Shaping a nanobody to an aspartic protease

The site on this clan AA aspartic protease, from an unclassified Bacteroidota bacterium, sets charged side chains and exposed backbone beside hydrophobic patches. A binder must cover the greasy surface without depriving buried polar groups of hydrogen-bond partners. All structures and binding effects here come from computer prediction, not measurement.

The target sequence is: MKLKSYKIPLEIIEMDGDGYHLLVKCKINKLKNCNLVIDTGASKTVFDKSAIFDFVEIIENDQELHSAGINADFMESYFCNIKNLTIVDFKINNFQSVLIDLTNINELYLKTINKKLTGLIGGDFLMEYNAVIDYKKKILKLSY

The starting nanobody is: EVQLVESGGGLVQAGGSLRLSCVASGIKELDDFGAWYRQPPGNERDWVATILSSFKAEADSVKGRFTVSRDNAKNTLYLQMNSLEPEDTATYYCWDPIKNIWGQGTLVTVSS

A model of the two together, with the target as the first chain:
Amino acid sequence: MKLKSYKIPLEIIEMDGDGYHLLVKCKINKLKNCNLVIDTGASKTVFDKSAIFDFVEIIENDQELHSAGINADFMESYFCNIKNLTIVDFKINNFQSVLIDLTNINELYLKTINKKLTGLIGGDFLMEYNAVIDYKKKILKLSY
Amino acid sequence: EVQLVESGGGLVQAGGSLRLSCVASGIKELDDFGAWYRQPPGNERDWVATILSSFKAEADSVKGRFTVSRDNAKNTLYLQMNSLEPEDTATYYCWDPIKNIWGQGTLVTVSS
């Protein structure tokens, strides 16, 4: 089966004392100029609730995933559907993911590298789209 | 069925240290994302620290004193608490944001 390949510019940024971080720009529905960090050490892709909650569809499926001891009024994570996730020219429809409150992580990113973080791409995404990370060419290659 | 279990709480004098642990029960792995929250007596639950794989953040009130970490080999989320003060007295909860599950909590009491 032939896969269509996309070359996404990587921004490689040295964070003081924390090595090199890989960023891509994206659009999340109507929300433009977002940043996603690529983390091969993370198993799951997550998005910042504080940044995108008002722009995505919240999925109500709490009975099988509720913890026994915590009431829903203070739940810190949500399942969501992102109707249109666009990473430069790479487009995904109806991307389901998890929203968690990353406000304090975002404040660290803003202070350290002056970038707003809206999400983290983990191994689930990278495997799904046959990702290749090219540090020399500064490209994330995705195939669909 | 996956449940989170905290341990390591107890009574400690001010200035002391404790290390809290969080493990997932059953055969499933603990996700590599995790957080610690605390609920002081008679108060609301407050955020303490979050780890997202290699990224970490701590609340301002504990920055420099508390460190969140994860040991993948032991499948355990940790909270190292140093220089404890009476204001740190609370029930501490771990949270797996991917599965949206909370532990039952472990009590930390810091005496003066």

Numbering runs sequentially along each chain, not by an antibody scheme. Substitutions are always in the nanobody, and each design is compared with the working design, initially the starting sequence.

The first design changes L to M at position 52 and F to Y at position 55, both in CDR2. L52 packs against target L102 and I105, and F55 against H21, V37, Y109 and L120. The prediction is much weaker binding. No reliable complex emerges, so neither substitution can be singled out.

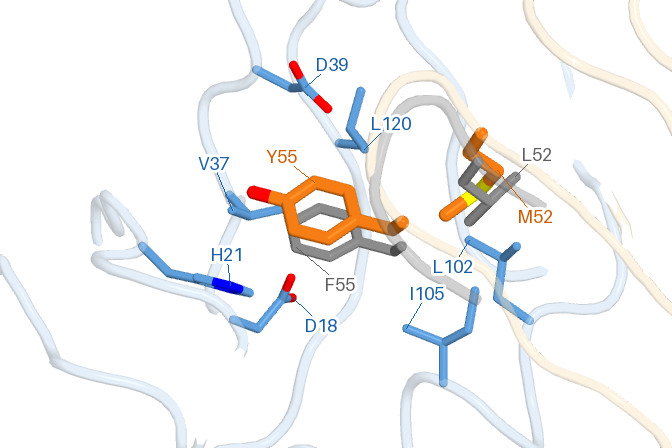
Substitutions L52 to M and F55 to Y near target H21, L102, I105 and L120, with old side chains gray, new ones orange and target residues blue. The close-ups each come from a single predicted structure, whose polar contacts are dashed; the text goes by what most predictions agree on, which may be fewer bonds.

The next changes S to N at position 53 and K to H at position 99 in CDR3. S53 hydrogen-bonds to target D39 and the G41 backbone and touches A42, while K99 grazes target L65. In a word, the forecast is worse, and greatly so. The placement becomes uncertain, perhaps because asparagine needs more room than serine.

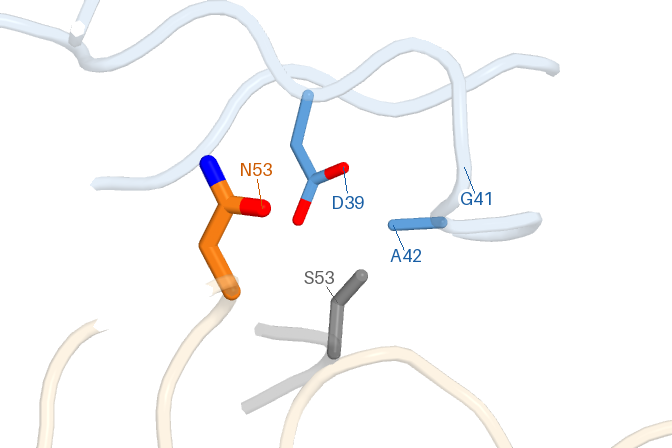
S53 to N beside target D39, G41 and A42.

In CDR3, a design changes P to R at position 97 and I to T at position 98. P97 lies against target I100 and bonds through its backbone to S77; I98 rests on target K44. The computed effect is strongly unfavorable. No dependable pose remains, and the loss of nonpolar surface is a possible cause.

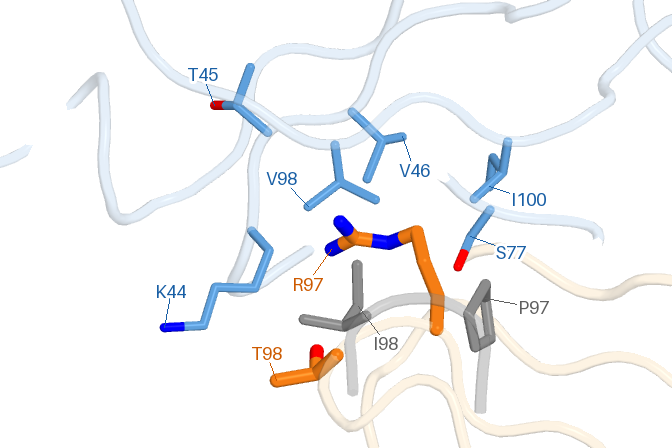
P97 to R and I98 to T, overlaid on the earlier pose, near target K44, S77 and I100.

Another changes F to Y at both position 33, in CDR1, and position 55. F33 covers target A42, K44 and V46, and F55 occupies the patch around target L120. Predicted binding falls. Y33 adds a hydrogen bond to the target's K44 backbone, and Y55 bonds to H21 and Y109 but leaves V37. These bonds may not repay the cost of removing the hydroxyls from water.

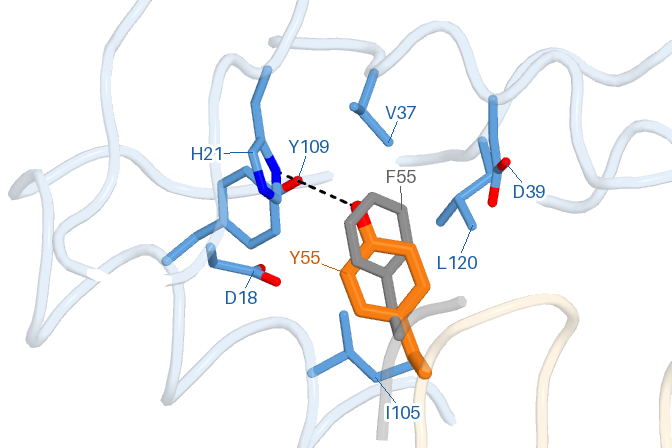
F55 to Y among target H21, V37, Y109 and L120.

Next come K to L at position 99 and N to K at position 100. K99 lies at the interface's edge, while N100 touches target M75 and hydrogen-bonds to S77. The predicted verdict is far worse. Without a trustworthy pose, contacts cannot explain why.

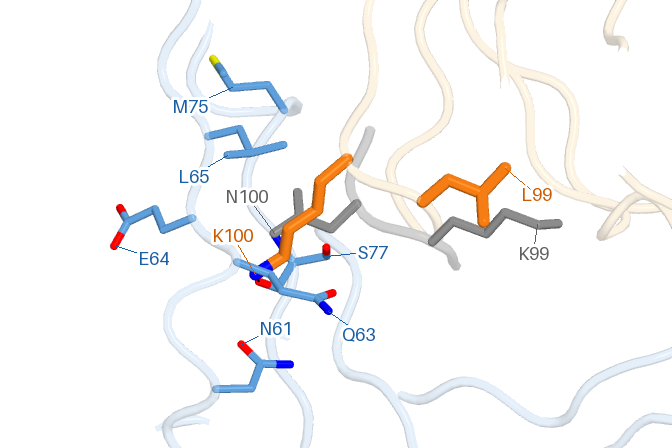
K99 to L and N100 to K near target L65, M75 and S77.

A CDR2 design changes S to T at position 53, beside target D39, and A to T at position 57, which brushes target N104. The expected effect on binding is highly unfavorable. The model finds no convincing arrangement; threonine keeps serine's hydroxyl, but its methyl may crowd the site.

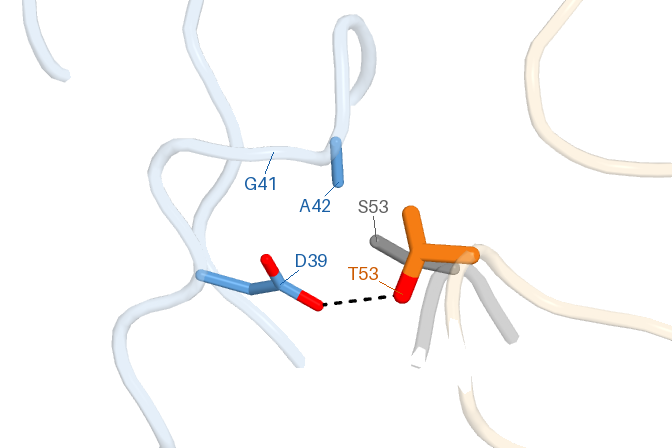
S53 to T beside target D39, G41 and A42.

Then come L to F at position 52, which contacts target L102 and I105, and S to D at position 53, the partner of target D39. The calculation calls for much reduced binding. The pose is again unresolved. An aspartate could repel target D39, and phenylalanine may be too bulky.

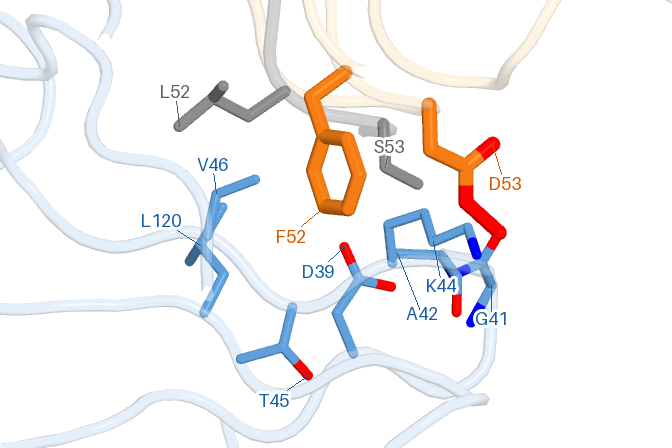
L52 to F and S53 to D near target D39, A42, V46 and L120.

The following design changes S to H at position 53, against the target's G41 loop, and P to R at position 97, against target I100. Summed up, the prediction is much worse. No credible complex forms, and both substitutions have already appeared at positions that may be short of space.

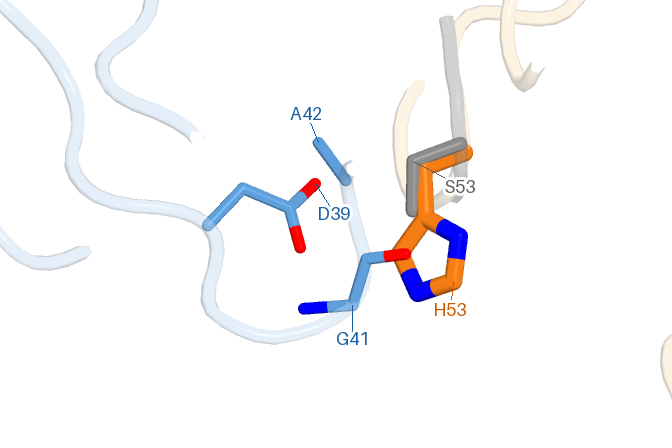
S53 to H beside target D39, G41 and A42.

Another changes S to G at position 53 and S to T at position 54. S53 bonds to target D39, which S54 scarcely reaches. The computed effect is favorable, and this becomes the working design. G53 makes little contact, while T54 bonds to target D39 through both backbone and side chain and packs against G41. Glycine may let the loop settle so that its neighbor takes over the polar work.

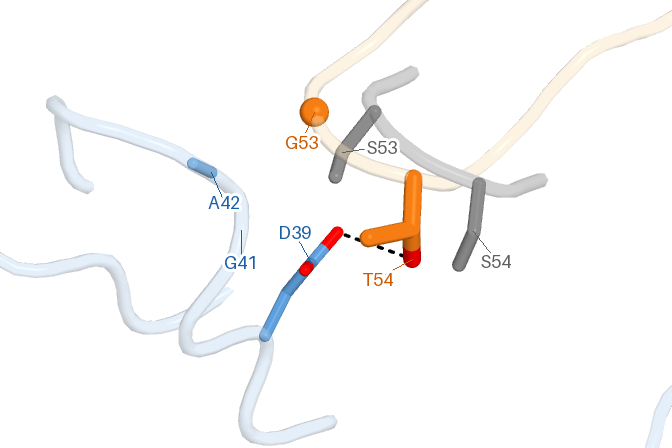
S53 to G and S54 to T beside target D39, G41 and A42.

On this background come F to L at position 55 and N to K at position 100. F55 now spans target H21, V37, D39, I105, Y109 and L120; N100 bonds to the target's S77 backbone. Predicted binding rises greatly, and both are kept. The pose shifts, L55 touches only target I105 and L120, and K100 adds a salt bridge to target E76. Nanobody Y37 and T50 gain contacts with target M75. The smaller leucine may permit better seating, although the credit cannot be divided. K100 also appeared in a much poorer design, so its context probably matters.

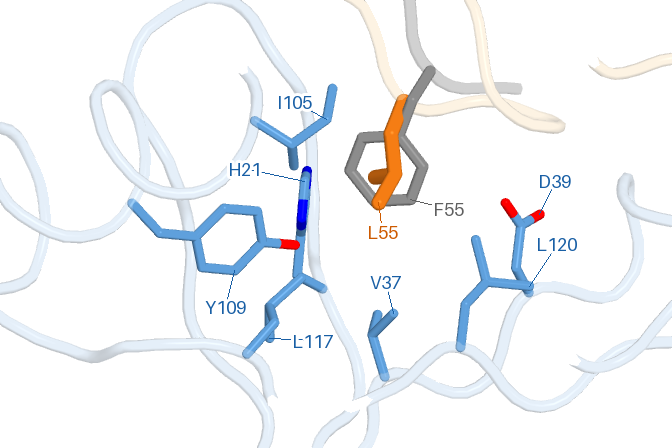
F55 to L near target H21, I105, Y109 and L120.

The next design changes D to E at position 32 and G to A at position 53. D32 hydrogen-bonds to target S43, and G53 skims target D39, G41 and A42. The one-word prediction is worse. E32 adds a bond to the target's K44 backbone and A53 meets A42, but the K100 salt bridge and A57's contact with target I105 disappear. Either enlargement may nudge the nanobody out of position.

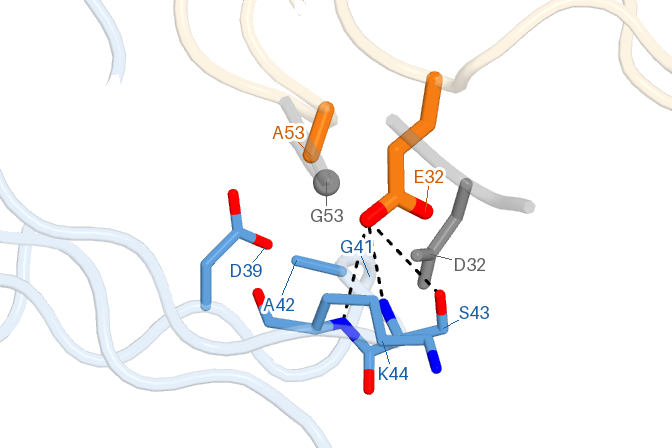
D32 to E and G53 to A near target A42, S43 and K44.

Then come E to Y at position 58, which has no lasting target contact, and P to I at position 97, which lies on target M75 and I100. The modelled effect is favorable, giving a new working design. I97 keeps those contacts and one backbone bond to target S77, while Y58 remains unengaged and the K100 salt bridge is lost. Isoleucine may suit the hydrophobic patch, but the contacts do not account for the gain.

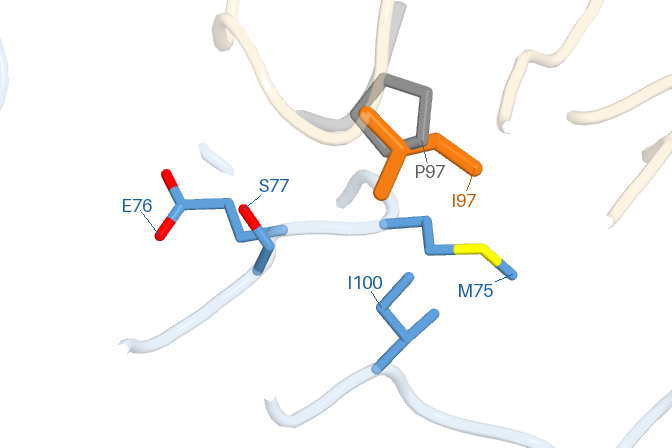
P97 to I near target M75, S77 and I100.

A further design changes L to V at position 52, which touches target I105, and K to N at position 99, which has no steady partner. Binding is predicted to weaken. V52 contacts target I100 and L102 instead, and nanobody Y37 loses its bond to the target's M75 backbone. The shorter side chain may disturb the seating.

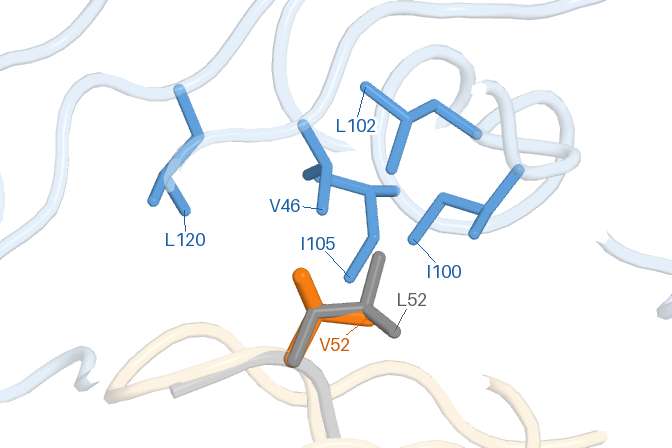
L52 to V near target I100, L102 and I105.

Next come F to N at position 33 and I to K at position 97. F33 now covers target A42, K44, V46, I100 and L120, and I97 lies on target M75 and I100. The forecast, briefly, is far worse. The pose shifts, N33 loses steady contact, and K97 forms a salt bridge with target E76. That pairing apparently cannot replace the lost hydrophobic packing.

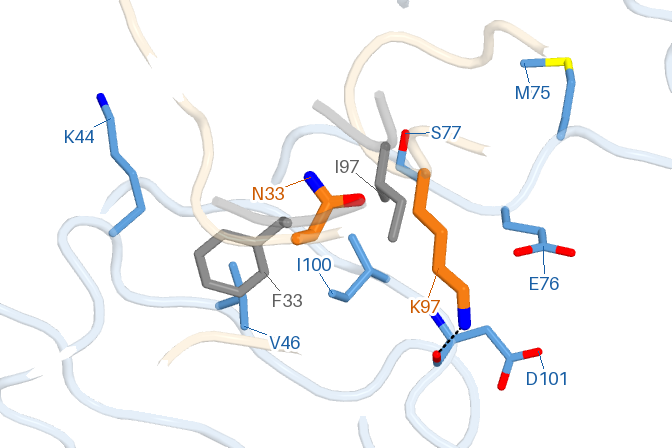
F33 to N and I97 to K near target V46, M75, E76 and I100.

Another changes T to I at position 54, the partner of target D39, and I to L at position 98, against target K44. The computed effect is unfavorable. L98 keeps its contact, but I54 loses the side-chain bond to target D39 and the packing on G41, the likelier cause.

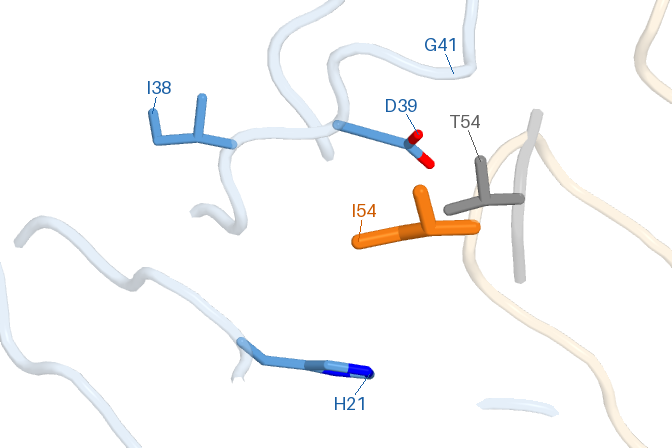
T54 to I near target D39 and G41.

The following design changes F to Q at position 33, over target V46, and T to N at position 54, beside target D39. The model calls for reduced binding. N54 preserves both hydrogen bonds but leaves target G41. Q33 bonds to the target's K44 backbone yet abandons V46, I100 and L120, again suggesting that this position needs nonpolar bulk.

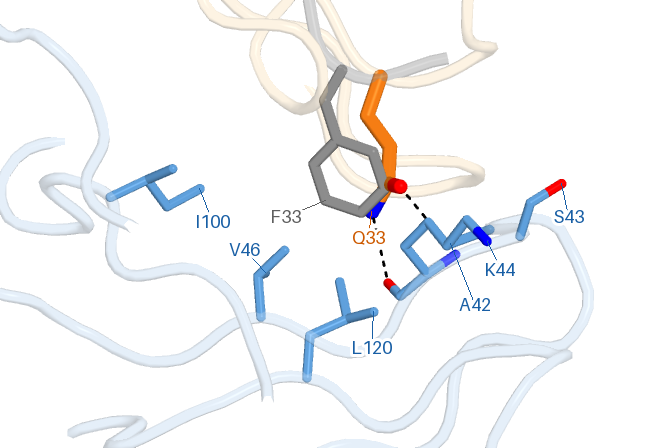
F33 to Q near target K44, V46, I100 and L120.

The best design overall carries G53, T54, L55, Y58, I97 and K100. It has a confidently modelled interface and is predicted to bind far better than the start.

Its sequence is: EVQLVESGGGLVQAGGSLRLSCVASGIKELDDFGAWYRQPPGNERDWVATILGTLKAYADSVKGRFTVSRDNAKNTLYLQMNSLEPEDTATYYCWDIIKKIWGQGTLVTVSS

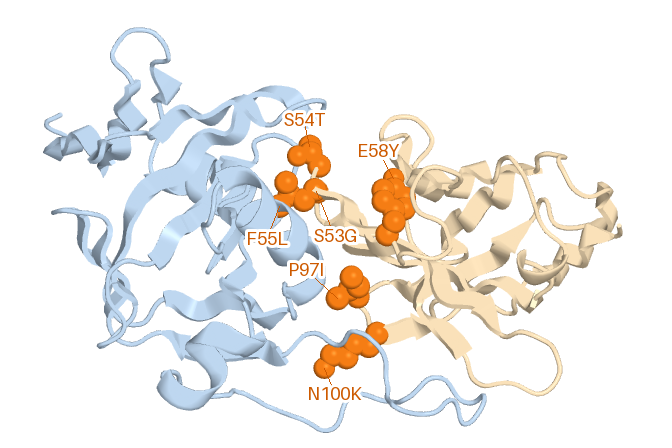
The final complex, with the target pale blue, the nanobody pale orange and side chains that differ from the start as orange spheres.

Since substitutions came in pairs, individual preferences remain inferences. The predictions favor hydrophobic coverage by nanobody F33 over target V46, I100 and L120, by L52 and L55 at target I105, and by I97 at target M75 and I100. They favor glycine at position 53, followed by threonine to hydrogen-bond with target D39. Nanobody D32 pairs with target S43 and K100 with the S77 backbone, while framework Y37, W95 in CDR3 and framework W102 rest on target F74. The predictions argue against bulk at position 53, polar replacements at 33, positive charge at 97, and trading hydrophobic packing for an extra hydrogen bond or salt bridge.